Researcher: The target is a bacterial cupin domain protein, with this sequence: MSNRPQPTFQIVDFAEIPGVPCPCGIARRGFGEVSDYPATLHLTEISTEARTHYHKRLTETYYILECGDDAALQLDEQVVPLKPGMAILIPPGVRHRAIGKMRILNFVIPKFDPADEWFDDVS

The starting design is a 63-residue minibinder: PSAEEYQQMIYDFAAYAMEYFGENGITPDSEEDREIIFQFEEKMYQIKQKYHQAAAEEEAAAQ

Predicted structure:
């Protein structure tokens, strides 16, 4: 009989998490239901033109896993070309838009809330 | 509809989209699936715009 304490870790395989639409593609969101964890971790596949958006409460950190040759990230007035291995910290208020195709790991804190996506245009 | 009702519509639509994408294996790799992703994103955008408008109106009315 094992006397080990109950496990306190959580494991996800993003291939098994269903995708949801996001402004530029599909996000697979992990750890949302882990109440003691203050964040969520997303595997996001960006396929086409995205809407420029910002957040009022949450911060995103992108890590670029893969990207096309013309992939870039618009951050406020600046366009930043991307390559795998880059990390981009996007605090609340920073307008951002993905350009081109990429696969990213997105660390979101506090936990992602889809109601915290805001847009400047009102079309 | 109240801002709270639109906010719930955001959550309900996200849940519906996740079920639909899972059942149908929607991926960004095909042109057909990219059109579906676009249509779902456009719908969610419209709900979010209504939520934001309603929330702004309720905040102004409460001043």
């Amino acid at each position: 009989m094992s006397n080990r304490p109950q496990p306190t870790f959580q494991i996800v395989d993003f291939a098994e998490i269903p995708g949801v639409p996001c402004p530029c593609g599909i996000a697979r969101r992990g750890f949302g239901e882990v109440s003691d964890y203050p964040a969520t971790l997303h595997l996001t596949e960006i396929s086409t033109e995205a809407r420029t958006h910002y957040h009022k409460r949450l911060t995103e950190t992108y890590y670029i896993l893969e990207c096309g040759d013309d992939a870039a990230l618009q951050l406020d007035e600046q366009v930043v070309p991307l390559k795998p291995g880059m990390a981009i910290l996007i605090p609340p208020g920073v307008r951002h838009r993905a350009i081109g195709k990429m696969r990213i790991l997105n660390f979101v804190i506090p936990k992602f809330d889809p109601a915290d996506e805001w847009f400047d245009d009102v079309s | 509809p109240s801002a709270e009702e639109y906010q719930q519509m955001i959550y309900d639509f996200a849940a519906y989209a996740m079920e639909y994408f899972g059942e149908n294996g929607i991926t960004p790799d095909s042109e057909e699936d990219r059109e579906i992703i676009f249509q779902f994103e456009e719908k969610m955008y419209q709900i979010k715009q209504k939520y934001h408008q309603a929330a702004a109106e309720e905040e102004a009315a409460a001043q």

How does it sit on the target?

Modeller: All structures and effects on binding described here come from computational prediction, and none is measured. The binder has two helices joined by a loop. On the first helix, Ile10 and Tyr11 meet the target's Asp113 to Ala115 stretch, while Ala17, Met18 and Phe21 cover the target loop from Pro18 to Pro21. Pro28, in the binder's loop, lies against target Glu45. On the second helix, Glu41 and Glu42 form salt bridges with target Arg51, and the binder's Tyr45, Lys48, Tyr51 and His52 follow the target loop from Pro114 to Phe119.

Researcher: Each trial changes the binder and is compared with the running best. What does His52 to Tyr do to the starting design?

Modeller: It is predicted to be damaging. Histidine hydrogen-bonds to the backbone of target Glu117 and rests against target Trp118. With tyrosine the binder cannot be placed reliably, so there are no new contacts to explain the result.

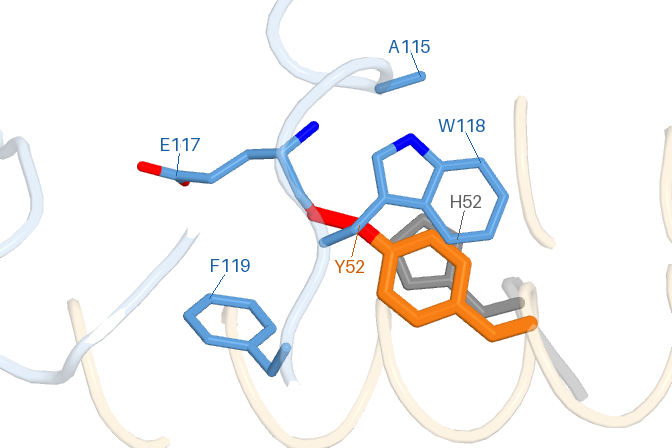
His52 to Tyr, with the old side chain gray, the new one orange, and target Ala115, Glu117, Trp118 and Phe119 blue. In every panel, a dashed line is a polar contact in that particular model; the description keeps to bonds found in a majority of the models.

Researcher: What about Tyr11 to Phe with Pro28 to Thr?

Modeller: The pair is predicted to be damaging. Phenylalanine still touches target Pro114 but lacks the hydroxyl that bonds to target Asp113. Threonine adds contact with target Ile26 and a hydrogen bond to target Glu45. The loss may outweigh these gains, though the trial does not separate the replacements.

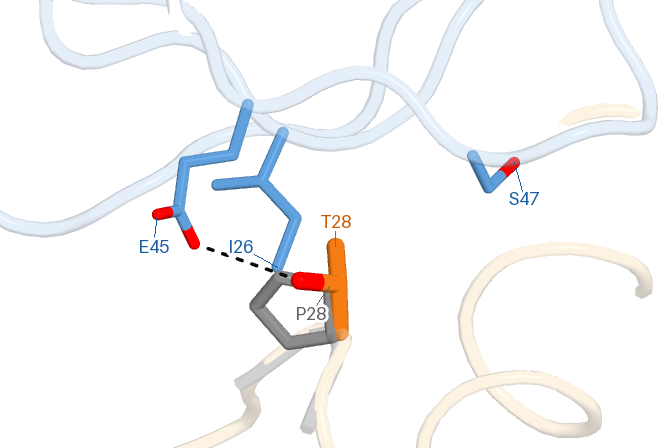
Pro28 to Thr beside target Ile26, Glu45 and Ser47.

Researcher: And Lys48 to Leu?

Modeller: The prediction is again damaging. Leucine stays against target Glu117 and Phe119, but cannot make lysine's salt bridge to Glu117 or its hydrogen bond to the target's Pro114 backbone. Binder Glu41 also loses its bridge to target Arg51. The charged tip of lysine seems to matter here.

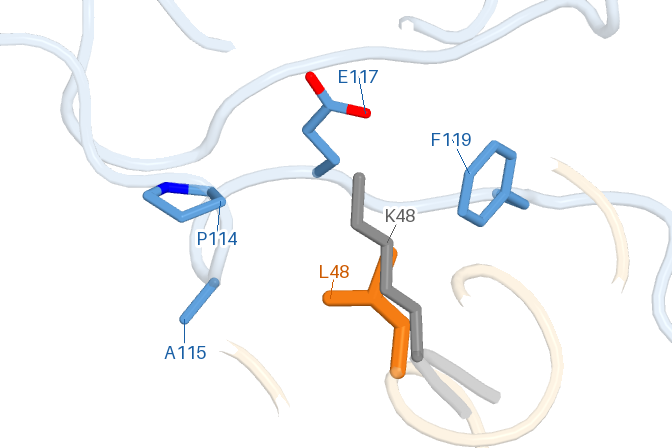
Lys48 to Leu among target Pro114, Ala115, Glu117 and Phe119.

Researcher: How do Pro28 to Leu and His52 to Asn fare together?

Modeller: They are predicted to be strongly advantageous, and this becomes the running best. Leucine extends beyond target Glu45 to Ile26 and Ser47. Asparagine keeps the hydrogen bond to the target's Glu117 backbone and adds one to its Phe119 backbone, a role suited to an amide that both donates and accepts. Binder Ala55 gains target Trp118, while binder Met18 leaves target Pro18. Either replacement, or both, could be responsible.

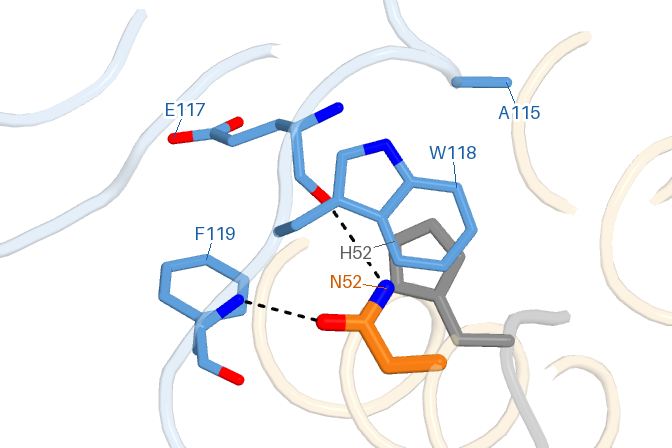
His52 to Asn with target Ala115, Glu117, Trp118 and Phe119.

Researcher: On that design, what comes of Tyr11 to Asn with Tyr45 to Trp?

Modeller: This trial is predicted to be damaging. The short asparagine only grazes target Asp113 and Pro114, giving up tyrosine's hydrogen bond and close fit. Tryptophan meets target Arg51 and Phe119 as before, so the visible loss is at binder position 11, although both may contribute.

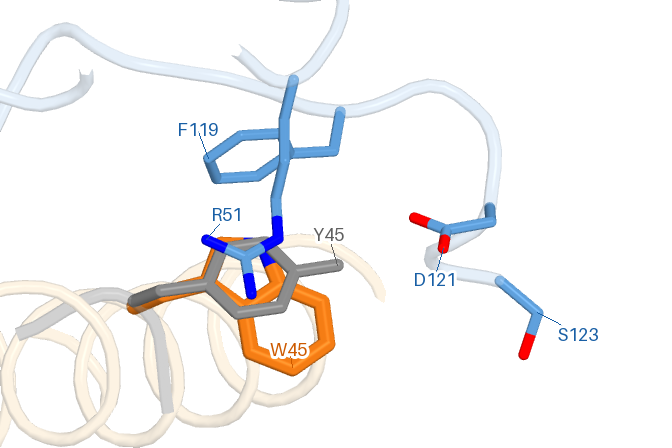
Tyr45 to Trp near target Arg51 and Phe119.

Researcher: What of Gly22 to Trp with Glu41 to Tyr?

Modeller: Together they are predicted to be damaging. Tryptophan reaches target Glu16 and Pro18, where glycine hardly made contact. Tyrosine stays beside target Cys22 and Pro23 but loses glutamate's hydrogen bond to the Cys22 backbone and its contact with target Pro21. Added bulk apparently does not compensate.

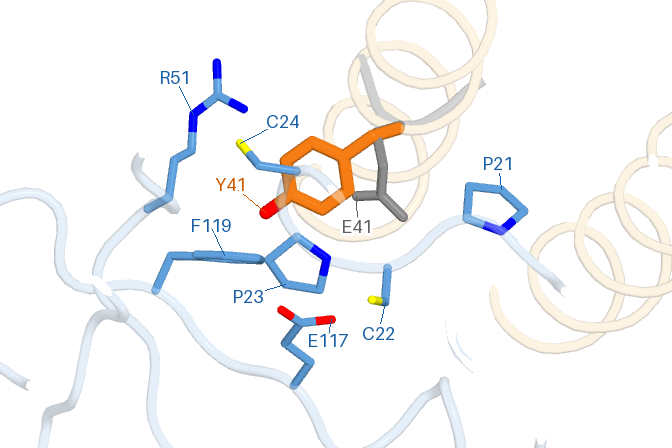
Glu41 to Tyr with target Pro21, Cys22, Pro23 and Arg51.

Researcher: And Tyr51 to His alone?

Modeller: That is predicted to be severely damaging. In the running best, tyrosine lies against target Ala115 and Trp118. The smaller, more polar histidine may cover them poorly, but this variant has no dependable modelled placement to confirm that.

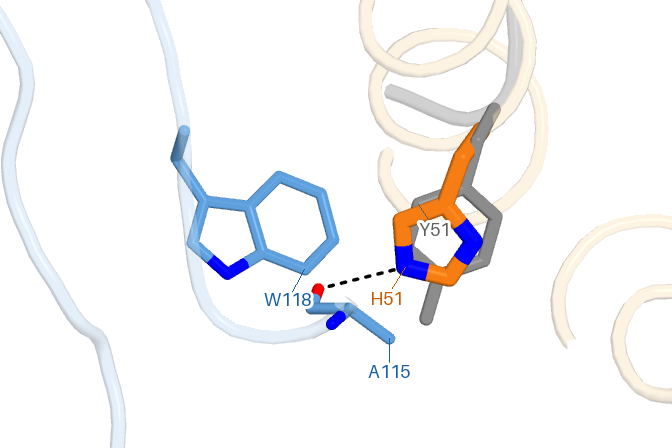
Tyr51 to His beside target Ala115 and Trp118.

Researcher: What happens with Phe38 to Ala and Gln49 to Lys?

Modeller: The combination is predicted to be advantageous, and both replacements join the running best. Binder position 49 shifts its contact from target Phe119 to Val122, perhaps through lysine's longer reach, with no new salt bridge. Neither residue at position 38 touches the target consistently, so the contacts explain little of the gain.

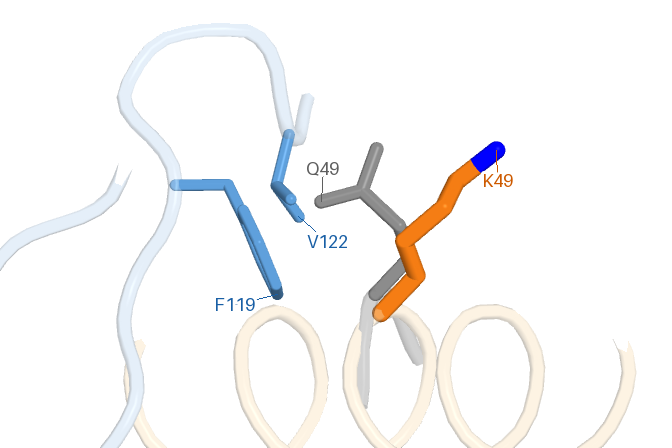
Gln49 to Lys with target Phe119 and Val122.

Researcher: How about Ile10 to Leu with Tyr45 to Asp?

Modeller: The predicted effect is severely damaging. Isoleucine sits against target Pro114 and Ala115, and tyrosine against target Arg51 and Phe119. Aspartate might seem a partner for that arginine, but it removes a broad aromatic surface. The variant's placement is too uncertain to show what happens at either site.

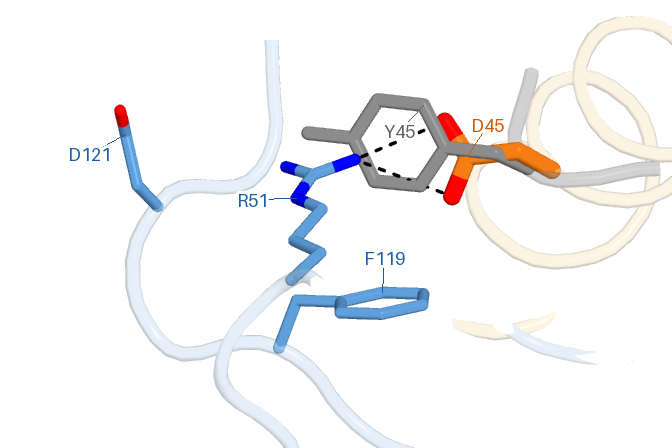
Tyr45 to Asp near target Arg51, Phe119 and Asp121.

Researcher: And Lys49 to Phe with Asn52 to Tyr?

Modeller: This too is predicted to be severely damaging. It replaces the lysine touching target Val122 and the amide bonding to the target backbone, and no reliable bound arrangement emerges. That echoes the earlier tyrosine at position 52, though phenylalanine may share the blame.

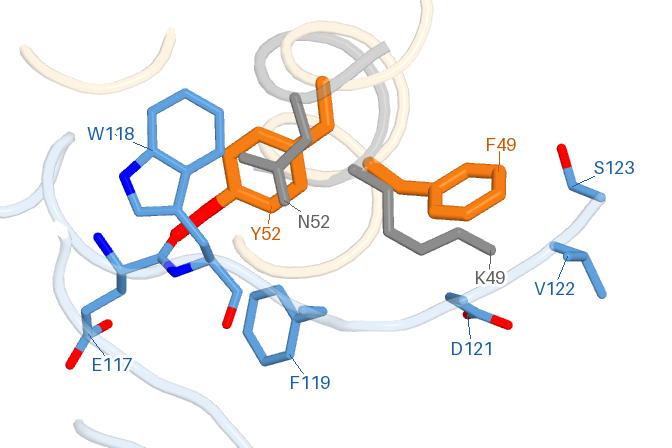
Asn52 to Tyr and Lys49 to Phe with target Glu117, Trp118, Phe119 and Val122.

Researcher: What does Ala14 to Asp do?

Modeller: It is predicted to be advantageous and is carried into the running best. Alanine has no lasting contact, whereas aspartate forms a salt bridge with target Arg29 and touches target Pro114. As the only replacement, it earns the credit, probably by pairing with a positive charge within reach of the first helix.

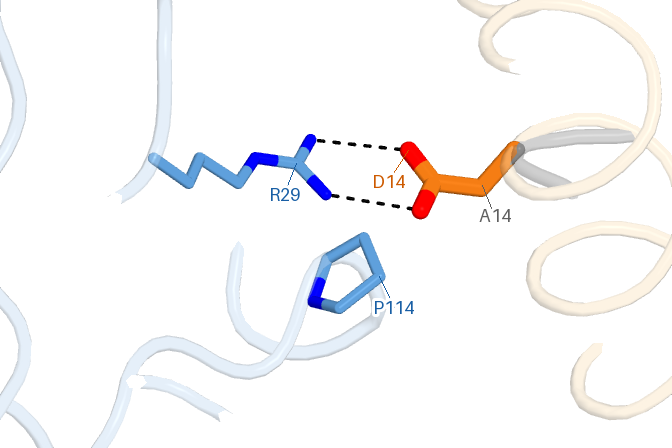
Ala14 to Asp with target Arg29 and Pro114.

Researcher: And Tyr51 to Thr?

Modeller: Threonine there is predicted to be severely damaging. Tyrosine's contacts with target Ala115 and Trp118 disappear, and nothing steady replaces them. A short, branched side chain probably cannot span the gap that the ring fills.

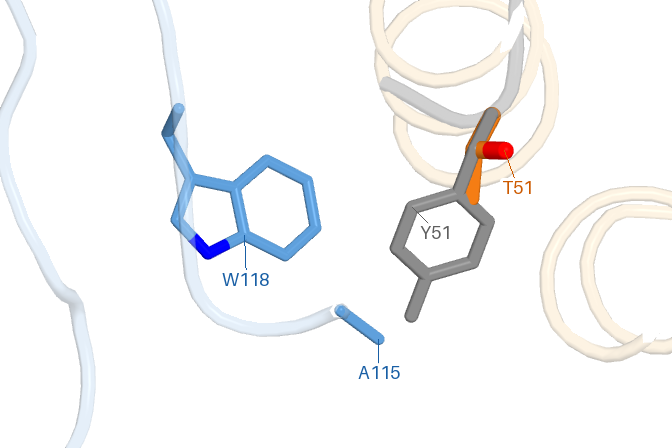
Tyr51 to Thr beside target Ala115 and Trp118.

Researcher: What about Asp14 to Glu with Asn52 to Gln?

Modeller: Lengthening both side chains is predicted to be damaging. Glutamate preserves the contacts with target Arg29 and Pro114. Glutamine bonds to the target backbone at Phe119 but no longer at Glu117, and binder Ala55 loses target Trp118. This suggests that the amide's exact reach matters, although its effect is not isolated.

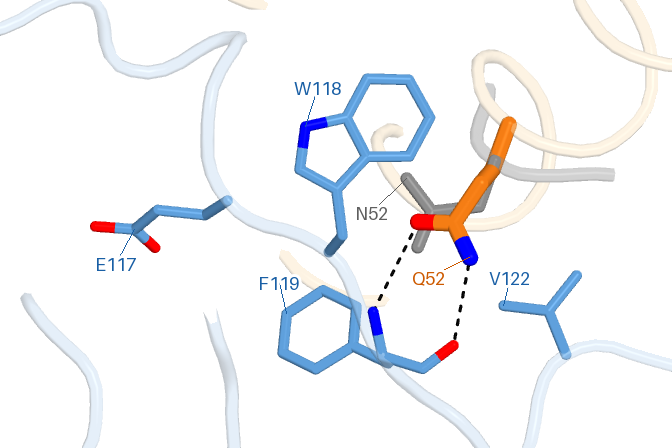
Asn52 to Gln with target Glu117, Trp118, Phe119 and Val122.

Researcher: How does Tyr45 to Trp do alongside Asn52 to Met?

Modeller: That pairing is predicted to be damaging. Tryptophan again keeps target Arg51 and Phe119 as neighbours. Methionine lies against target Trp118 and Phe119 but makes none of asparagine's hydrogen bonds to the backbone, a plausible source of the decline.

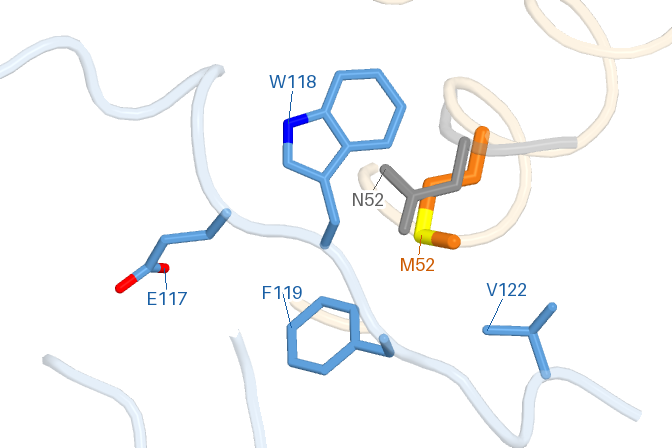
Asn52 to Met with target Glu117, Trp118, Phe119 and Val122.

Researcher: And Leu28 to Gly with Tyr51 to Ala?

Modeller: These are predicted to be severely damaging. Glycine gives up leucine's contacts with target Ile26, Glu45 and Ser47, and alanine gives up tyrosine's with target Ala115 and Trp118. Separate patches are uncovered at once, so their shares of the cost are unknown.

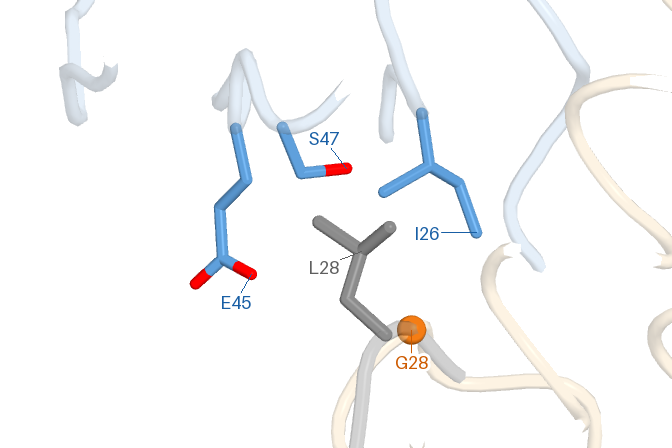
Leu28 to Gly beside target Ile26, Glu45 and Ser47.

Researcher: What is the effect of Ala17 to Ile?

Modeller: It is predicted to be tolerated, with essentially no change, so the running best keeps alanine. Isoleucine adds target Val20 to the existing Pro21 contact, and the binder's own Ile26 gains a backbone hydrogen bond with target Gly19. However, binder Phe21 loses target Gly19 and Ile26. These and other shifts may cancel out.

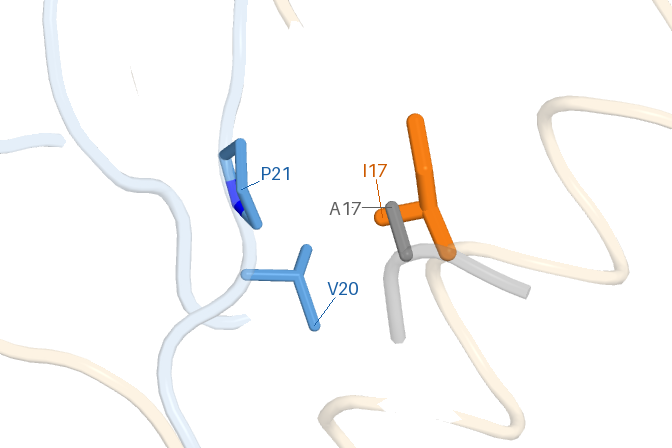
Ala17 to Ile with target Val20 and Pro21.

Researcher: What about Tyr45 to Met with Lys49 to Gln?

Modeller: The trial is predicted to be damaging. Methionine retains target Arg51 and Phe119, while glutamine only brushes target Val122. Farther away, binder Ala17 loses target Pro21 and binder Phe21 loses target Gly19 and Val20, hinting that the binder settles differently.

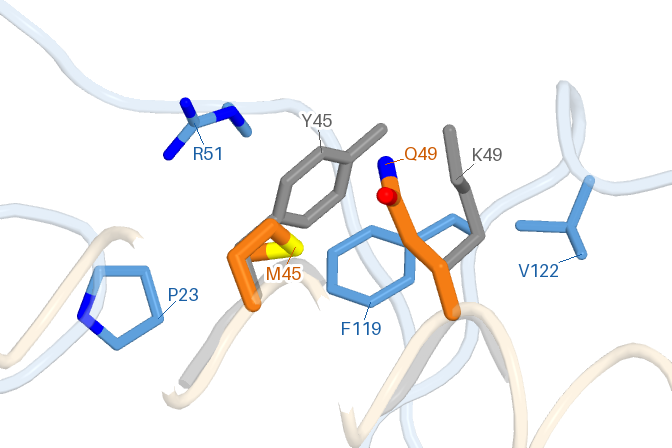
Tyr45 to Met and Lys49 to Gln with target Pro23, Arg51, Phe119 and Val122.

Researcher: And Glu4 to Ala with Ala55 to Val?

Modeller: They are predicted to be tolerated but neutral, and neither is carried forward. Position 4 makes no regular contact either way, and valine touches target Trp118 just as alanine does.

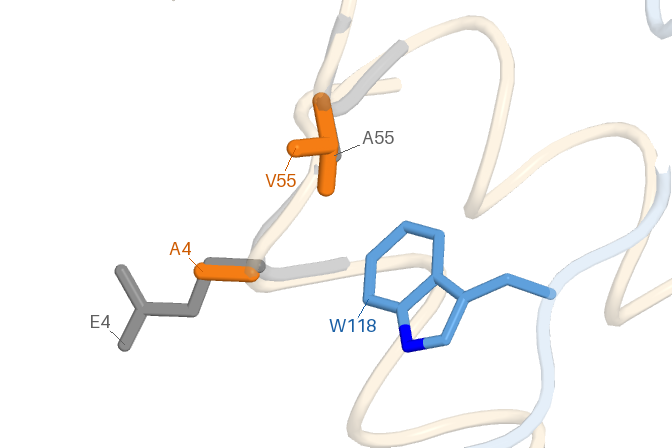
Ala55 to Val and Glu4 to Ala, with target Trp118.

Researcher: What happens with Phe21 to Asn and Tyr45 to Gln?

Modeller: Exchanging both rings for amides is predicted to be damaging. Asparagine bonds to the target's Gly19 backbone but loses phenylalanine's spread across target Val20, Pro21 and Ile26. Glutamine scarcely reaches target Arg51 and Phe119, and binder Glu41 and Glu42 lose their bridges to that arginine. New hydrogen bonds, including one from binder Gln53 to the target's Val122 backbone, seem insufficient compensation.

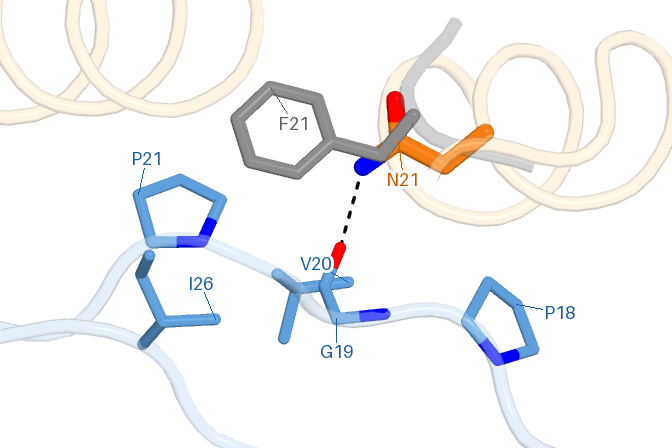
Phe21 to Asn with target Pro18, Gly19, Val20, Pro21 and Ile26.

Researcher: Which design ranks best overall?

Modeller: The one carrying Ala14 to Asp, Pro28 to Leu, Phe38 to Ala, Gln49 to Lys and His52 to Asn. Together these are predicted to be strongly advantageous over the start, and the interface is modelled with confidence. Its sequence is: PSAEEYQQMIYDFDAYAMEYFGENGITLDSEEDREIIAQFEEKMYQIKKKYNQAAAEEEAAAQ

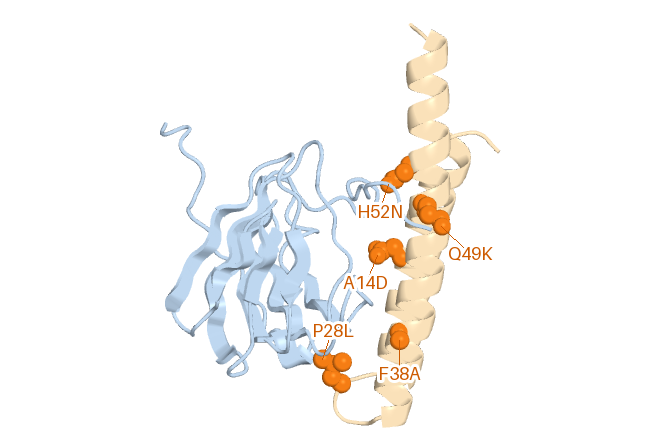
The whole final complex, with the target pale blue, the binder pale orange and the side chains that differ from the start as orange spheres.

Researcher: So what does this target want from a binder?

Modeller: Along the target loop from Asp113 to Phe119, the predictions favor aromatic cover combined with well-placed polar groups. Single replacements give the clearest evidence: the binder does best with tyrosine at 51 against target Ala115 and Trp118, lysine at 48 paired with target Glu117, and aspartate at 14 paired with the target's nearby Arg29.

Paired replacements suggest the rest, with less certainty. They favor asparagine at binder position 52 to bond with the target backbone, tyrosine at 11 to reach target Asp113, and leucine at 28 over target Ile26, Glu45 and Ser47. They also favor phenylalanine at 21 across the target's Gly19 to Pro21 stretch, and tyrosine at 45 and glutamate at 41 beside target Arg51. Lysine at 49 and alanine at 38 are favored as a pair.

The predictions argue against shrinking binder Tyr51, removing the charge of Lys48 or putting tyrosine at 52, and no trial that replaces Tyr11 or Tyr45 comes out ahead. Somewhat larger nonpolar side chains at 17 and 55 are tolerated, but extra bulk there brings no predicted gain in binding.